Nanobody design against a TGS domain-containing protein

The target is a TGS domain-containing protein from Gammaproteobacteria: GRIMELPKGSTAVDFAYAVPTDVGNSCIACRINRRLAPLSEPLQSGSTVEIVSAPGARPNPTWLNFVVTGKARTHIRHALKLQR

The starting nanobody, numbered sequentially along its chain, is: QVQLVESGGGSVQAGGSLRLSCAASGYTSSIYGMGWFRQAPGKEREGVAALYIRVGMTYYADSVKGRFTVSLDNAKNTVYLQMNSLKPEDTALYYCAADSRKYAIGLDDYVFDYWGQGTQVTVSA

Modelled complex:
Amino acid sequence: GRIMELPKGSTAVDFAYAVPTDVGNSCIACRINRRLAPLSEPLQSGSTVEIVSAPGARPNPTWLNFVVTGKARTHIRHALKLQR
Amino acid sequence: QVQLVESGGGSVQAGGSLRLSCAASGYTSSIYGMGWFRQAPGKEREGVAALYIRVGMTYYADSVKGRFTVSLDNAKNTVYLQMNSLKPEDTALYYCAADSRKYAIGLDDYVFDYWGQGTQVTVSA
Repeated sequence: GRIMELPKGSTAVDFAYAVPTDVGNSCIACRINRRLAPLSEPLQSGSTVEIVSAPGARPNPTWLNFVVTGKARTHIRHALKLQR
Repeated sequence: QVQLVESGGGSVQAGGSLRLSCAASGYTSSIYGMGWFRQAPGKEREGVAALYIRVGMTYYADSVKGRFTVSLDNAKNTVYLQMNSLKPEDTALYYCAADSRKYAIGLDDYVFDYWGQGTQVTVSA
């Protein structure tokens, strides 16, 4: 099994794309430690994170301004191209 | 629809080791993550460790980091907690928990929607 944590500076969007891609693409909001939080908020070590998703939602291009993982960037760009 | 059965609890002296097991059965294809919680008498239940299966991520409480290891046997749908260098303060009822809602991770008990009955761990000085 793989043991890894998200990189320092990771956001809820980075987490959402670290799970199955469909969670990332459908993300509309998040809760951090039971409270609604900005998707751009950096996650702290040990924080509880919950993704709020909606069927049919699409990635926001502005997410590229704050995500730190290559996986999130790659998948966001891919999903945005398919929307054309 | 998911049943969790813990085993491996017992009594040991401080400095000793134990390995807990938790077997999942039923609708196990829906399980996203599994973890361990513990509750000592007179205290609130606290998260100990969790493993999020599909992303291969793990969480540990600060109090157990470096001493406890969570691991998974996918073929058996069984999560383990290897507990080394045990201390009397690790004495508690240990619960296995499962998260079937793929969009949350953490050590808060609200993340987990299935729970076992618990296995007792007692560490004597």

All structures and effects on binding described here are computer predictions, not laboratory measurements.

Which way does K102L/Y103T shift predicted affinity? Downward. In the binder's CDR3, K102 forms a salt bridge with target D22 and rests against target V23, while Y103 lies on target I51 and hydrogen-bonds to it backbone to backbone. The mutant has no reliable pose, so neither change can be singled out. The starting sequence remains the working design.

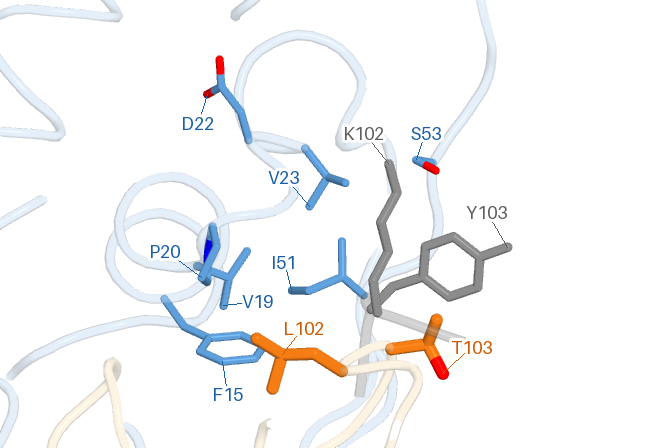
K102L/Y103T near target D22, V23 and I51, with old side chains gray, new ones orange and target residues blue. The close-ups each come from a single predicted structure, whose polar contacts are dashed; the description keeps to bonds found in a majority of the models.

Could V55L/A104V cost the binder some of its grip? No, the modelled grip tightens, and both changes enter the working design. In CDR2, V55 touches target A18 and V19, whereas the longer leucine meets A18 and F15, a plausible hydrophobic match for that helix. In CDR3, valine keeps alanine's contact with target E50. The gain comes even though binder D109 loses its salt bridge to target R34, and binder Y103 and D108 lose packing against target I51 and T48, respectively.

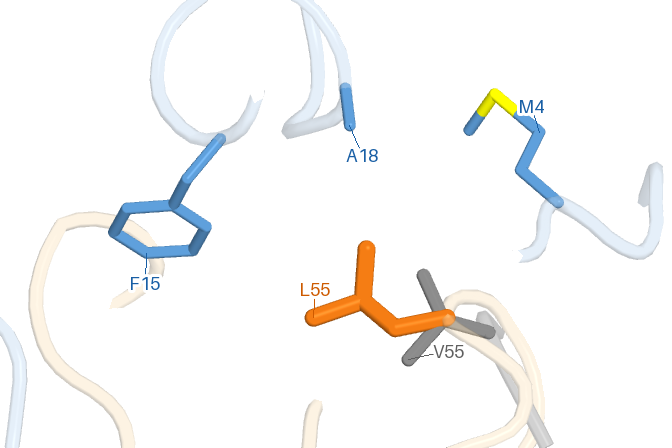
V55L beside target F15 and A18, with the old binder overlaid on the new pose.

Suppose K102P/D109E were present: would this be a poorer binder? No, it is predicted to be a better one, and both CDR3 changes are kept. K102 by now only grazes target F15 and V19, while proline settles against target T21 and may stiffen the loop. Position 109 has no lasting target contact with either acid, so proline is the more tempting explanation, though it is not tested alone.

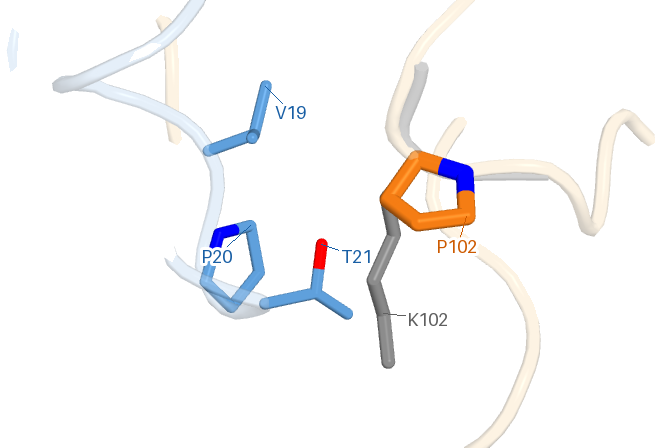
K102P near target V19, P20 and T21.

How does Y32M/D108Y alter the interaction? The predicted interaction is diminished, so the working design stands. In CDR1, methionine keeps tyrosine's contact with target P20 and adds V19. In CDR3, Y108 lies against target R34 and T48 but lacks the hydrogen bond from D108 to T48. That polar link may be worth more than the added packing.

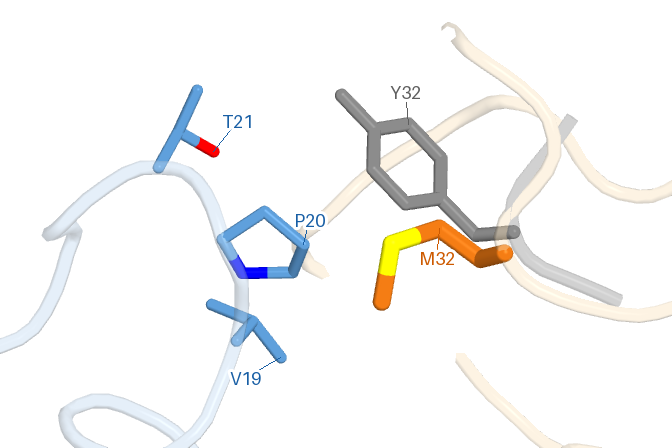
Y32M near target V19, P20 and T21.

Does Y32G/Y103I raise, lower or preserve binding? It lowers predicted binding and is set aside. Glycine leaves no side chain at binder position 32 to meet target P20. I103 retains the backbone hydrogen bond to target I51 and reaches target V23, but this extra hydrophobic contact does not make the pair favorable.

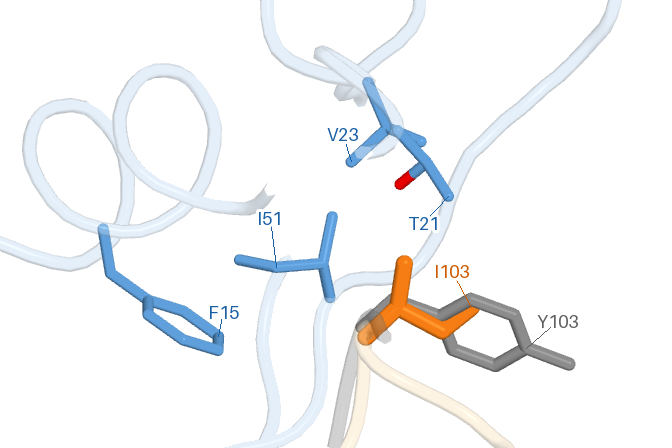
Y103I near target F15, V23 and I51.

Is G56H/Y110R likely to gain or lose affinity? It is predicted to lose a great deal, and no dependable pose emerges. G56 in CDR2 skims target I3, M4 and E5, where a ring may not fit. Y110 in CDR3 lies against target R34 and T48, so arginine there would bring like charges together. Either change could be responsible, and neither is kept.

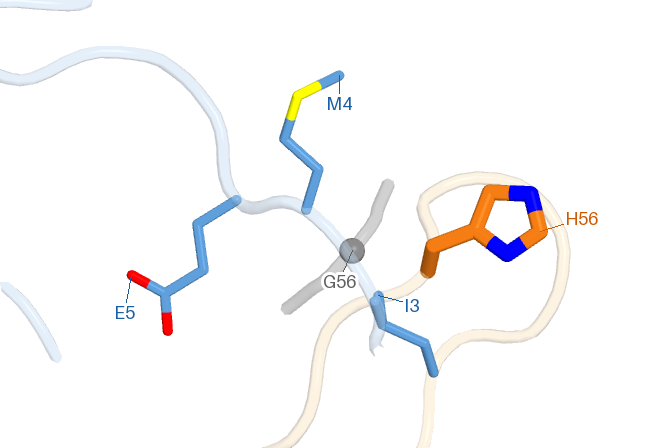
G56H beside target I3, M4 and E5.

In which direction does I53L/G56A move affinity? Neither; predicted affinity is about the same, and the working design stays. In CDR2, leucine only brushes target I3, which isoleucine rests against, while alanine's methyl group meets target E5. Position 56 therefore seems able to take a very small side chain.

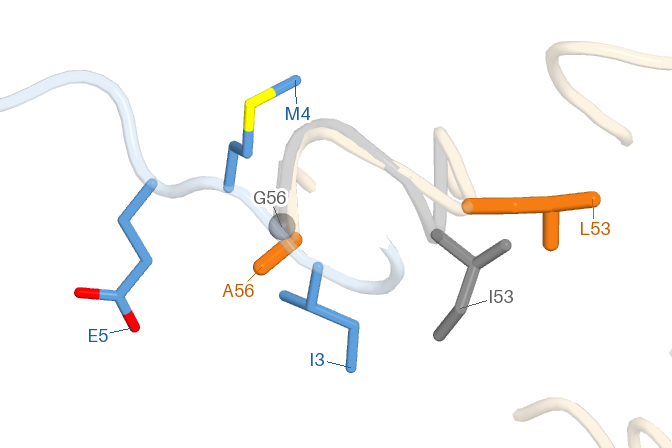
I53L/G56A beside target I3, M4 and E5.

Might I53V/R54T loosen the binder's grip? No, the computed grip stays much as before, and the mutant is not adopted. The shorter V53 loses contact with target I3, and T54 lacks the backbone hydrogen bond from R54 to target M4. These CDR2 contacts with the start of the target chain appear dispensable.

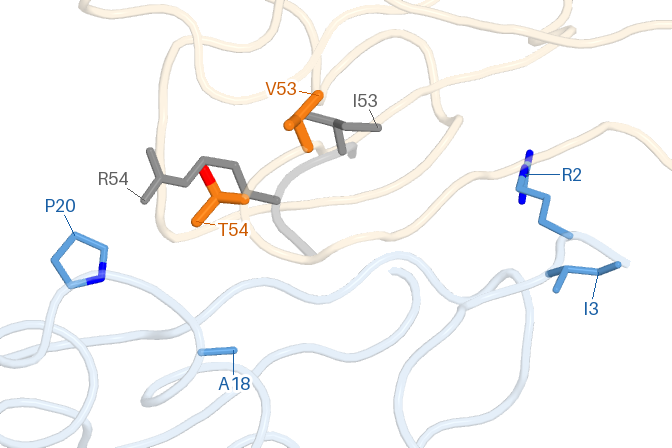
I53V/R54T near target R2, I3, A18 and P20.

Would Y59H/Y103L make a poorer binder? Yes, a far poorer one in the prediction, so it is dropped. Y59 in CDR2 covers target G46 and S47 and hydrogen-bonds to the S47 backbone; the shorter histidine holds none of this. L103 keeps the backbone bond to target I51 and nestles against V23 and I51, and binder M57 gains contact with target L6. With packing added elsewhere, losing Y59 is the likelier cause.

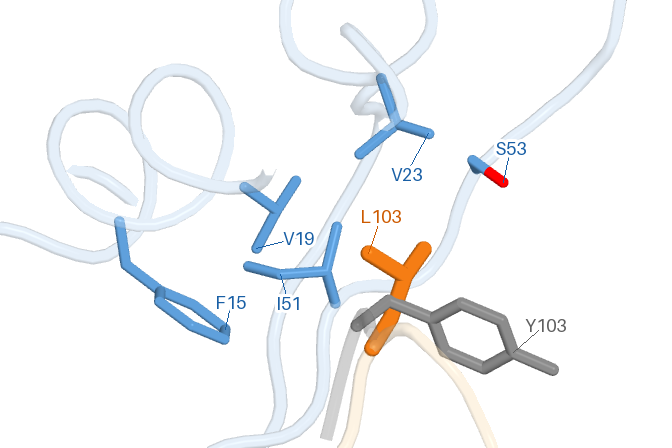
Y103L near target F15, V23 and I51.

What does I53Y/I105R do to the interaction? The modelled interaction is greatly diminished, and neither change is retained. Y53 only grazes target I3. In CDR3, I105 sits against target F15 and bonds to the backbone of target V49. Arginine preserves both contacts and also leans on V49, but it brings a charge into hydrophobic surroundings, which is probably costly.

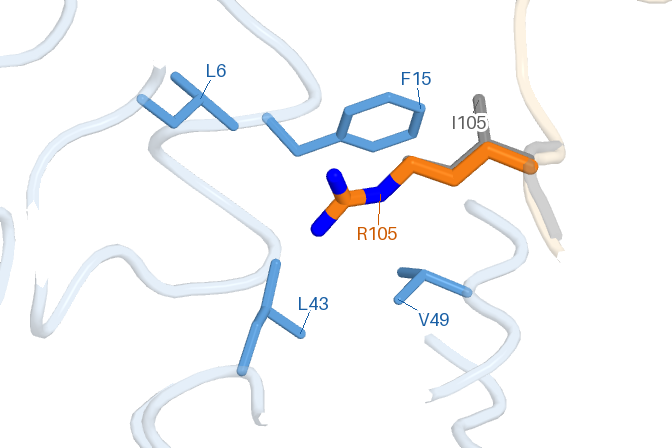
I105R among target L6, F15, L43 and V49.

Is binding raised, lowered or preserved by L107I/Y110H? Predicted binding falls sharply, leaving the working design as it is. In CDR3, L107 has only a glancing contact with target T48, while Y110 rests on both T48 and R34. The mutant cannot be placed reliably. Tyrosine's broad ring may matter here, although isoleucine's branching could also disturb the loop.

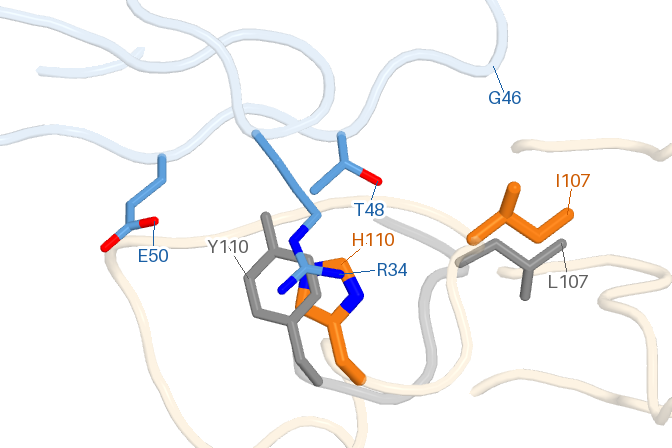
L107I/Y110H near target R34, T48 and E50.

Should G56R/V111L gain or lose affinity? It is expected to lose heavily and is discarded. Binder G56 lies close to target I3, M4 and E5, and V111 in CDR3 just brushes target T48. No trustworthy pose shows the new contacts. Arginine might seem a partner for E5, but this result and G56H both suggest too little room for bulk.

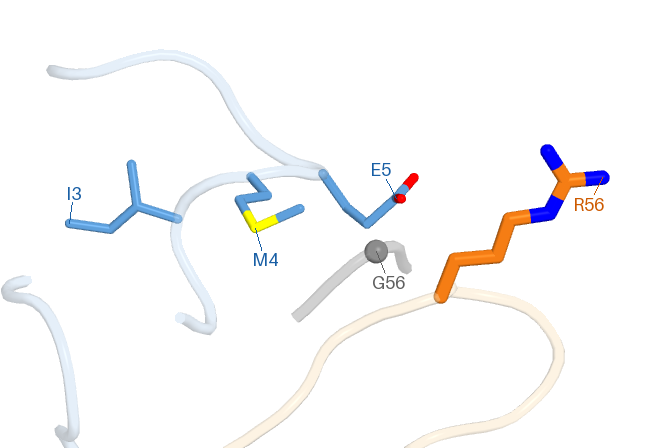
G56R beside target I3, M4 and E5.

Which way does affinity go with L55I/P102L? Downward, by prediction, so the working design keeps L55 and P102. I55 still meets target F15 and A18, but L102 loses proline's contact with target T21. Binder R54 also loses its backbone bond to target M4, a loss tolerated earlier. Proline's fit or rigidity may be what is missed, though the different branching at 55 could contribute.

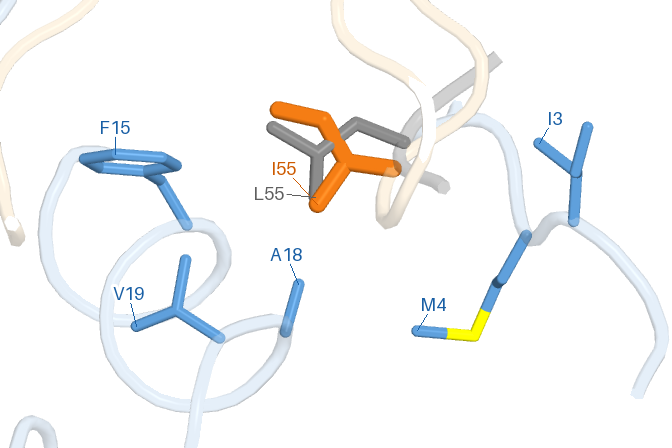
L55I near target M4, F15 and A18.

Could I53F/Y103D weaken the binder's hold? No, the predicted hold tightens, and both changes join the working design. F53 makes less contact with target I3 than isoleucine does. D103 keeps the backbone hydrogen bond to target I51, and nearby binder I105 now also packs against target V49. CDR3 may sit more snugly along the target strand, but the contacts do not reveal which change is responsible.

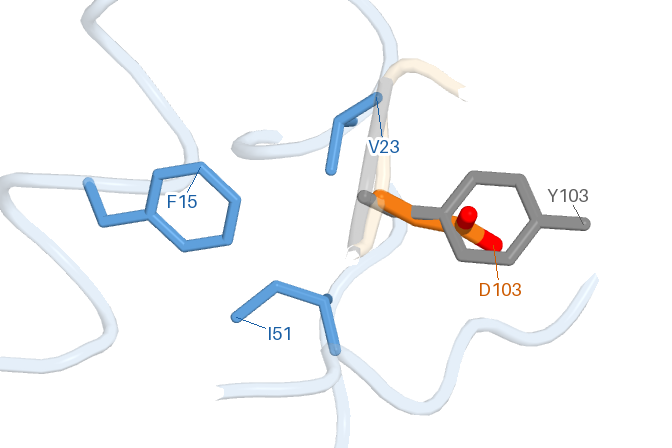
Y103D near target F15, V23 and I51.

With G56S/Y59N, would the nanobody be a poorer binder? Yes, it is predicted to be poorer and is not kept. S56 loses glycine's light touch on target I3, M4 and E5. N59 gives up tyrosine's packing on target G46 and S47 and its hydrogen bond to S47. Binder P102, which rests on target V23 in the working design, loses that contact too. As with histidine, a shorter residue at 59 seems unable to reach its loop.

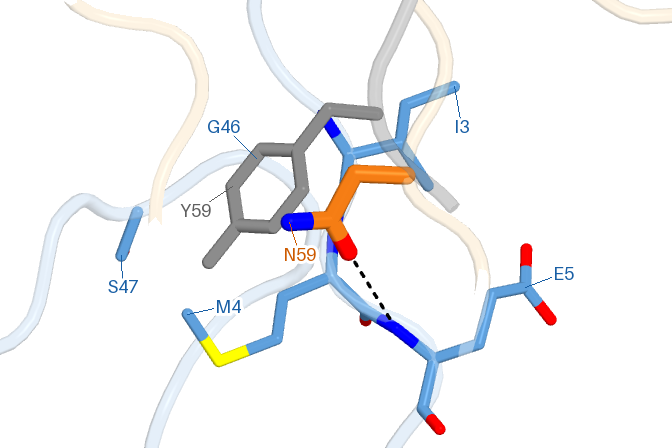
Y59N with target G46, S47 and the I3 to E5 stretch.

How is the interaction affected by V104N/V111P? It is greatly diminished in the prediction, with no credible pose, and the working design holds. Binder V104 rests on target E50, between the residues that bond to the target strand's backbone. Polar asparagine may suit this spot poorly, or proline may distort CDR3 where V111 grazes target T48.

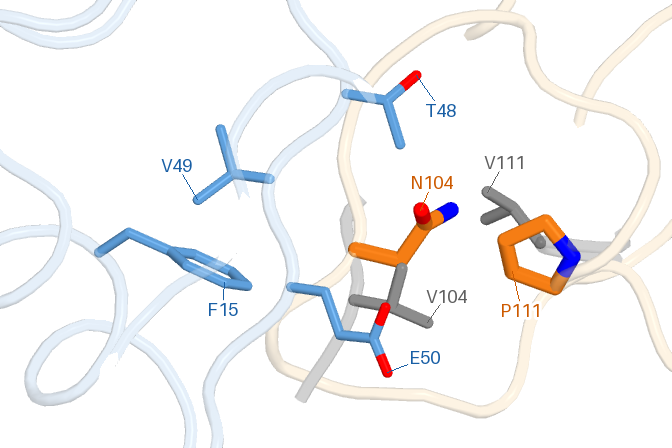
V104N/V111P near target T48, V49 and E50, with the mutant overlaid on the earlier design's pose.

Does F53I/R54N raise, lower or preserve binding? It roughly preserves predicted binding, so the working design is unchanged. Either residue at binder position 53 merely brushes target I3. N54 makes a backbone hydrogen bond to target M4 that R54 no longer holds, without evident benefit. Phenylalanine at 53 thus looks inessential.

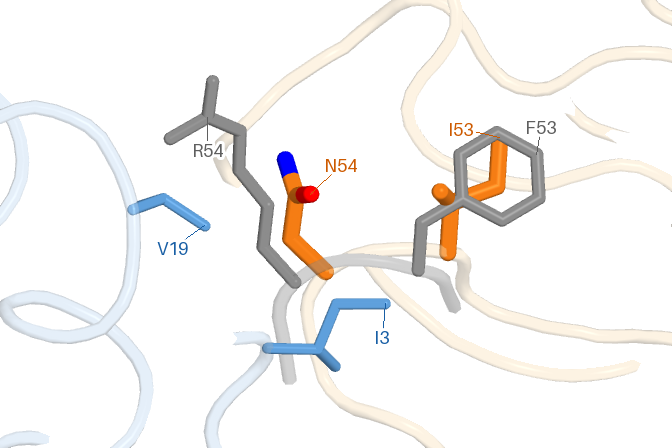
F53I/R54N near target I3 and V19.

Is S29R/D99S likely to gain or lose affinity? Likely neither; computed affinity holds, and the changes are not carried forward. Neither position 29 in CDR1 nor 99 in CDR3 has a steady target contact, before or after. Binder R101 gains a salt bridge with target E50 while binder I105 loses its packing on target V49, and these shifts may offset each other.

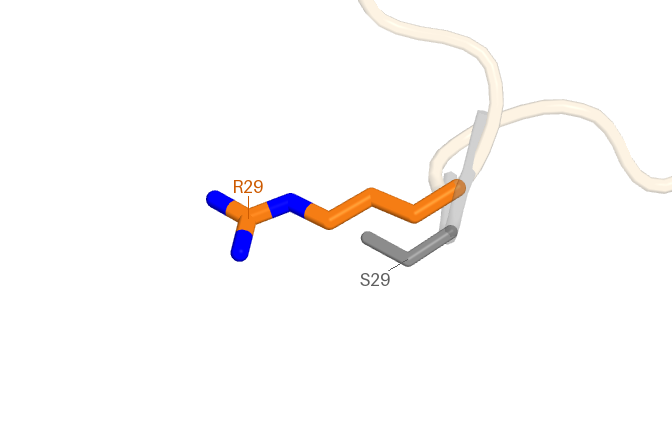
S29R, with no target residue close enough to be drawn.

In which direction does M57I/V111P shift affinity? Steeply downward in the prediction, so it is rejected. M57 in CDR2 lightly touches target L6, as V111 in CDR3 does target T48, and the mutant has no dependable pose. Both mutants containing V111P fare badly, which points toward a distorted loop without clearing M57I.

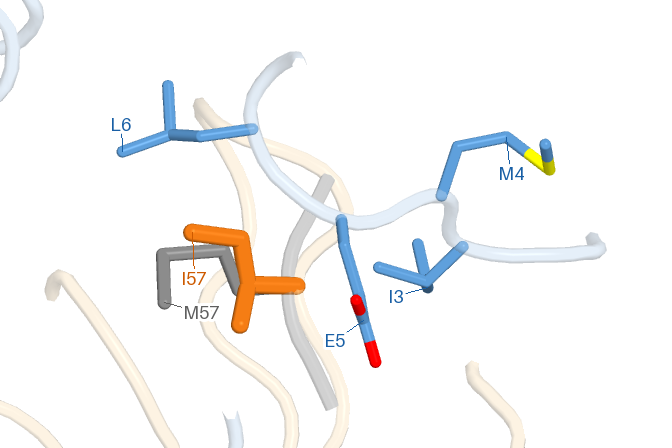
M57I near target M4, E5 and L6, with the mutant overlaid on the earlier design's pose.

The best design overall carries I53F/V55L/K102P/Y103D/A104V/D109E. It is predicted to bind far better than the starting nanobody, with moderate confidence in its interface. Its sequence is: QVQLVESGGGSVQAGGSLRLSCAASGYTSSIYGMGWFRQAPGKEREGVAALYFRLGMTYYADSVKGRFTVSLDNAKNTVYLQMNSLKPEDTALYYCAADSRPDVIGLDEYVFDYWGQGTQVTVSA

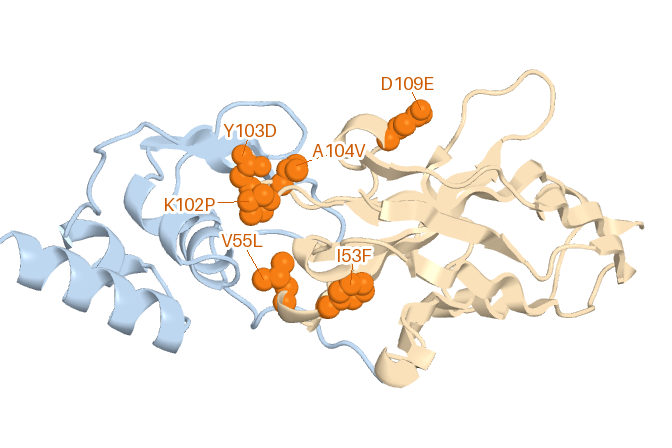
The final complex, with the target pale blue, the binder pale orange and side chains that differ from the start as orange spheres.

For this target, the predictions favor a CDR3 that pairs with the V49 to I51 strand through backbone hydrogen bonds from binder positions 103 and 105. They favor aspartate at 103, valine at 104 against target E50, and an uncharged, hydrophobic isoleucine at 105 against target F15 and V49. Binder L55 covers target F15 and A18, and P102 meets target V23. On the target's loops, the favored binder residues are tyrosine at 59 for G46 and S47, a hydrogen-bonding aspartate at 108 for T48, and tyrosine at 110 for R34 and T48.

Binder positions 53 and 54 appear fairly tolerant, and extra contacts alone do not ensure better predicted binding. The predictions argue against bulk at 56, charge at 105, shorter residues at 59, and replacing Y110 or V111. Because every change is tested with a partner, each of these preferences remains an inference.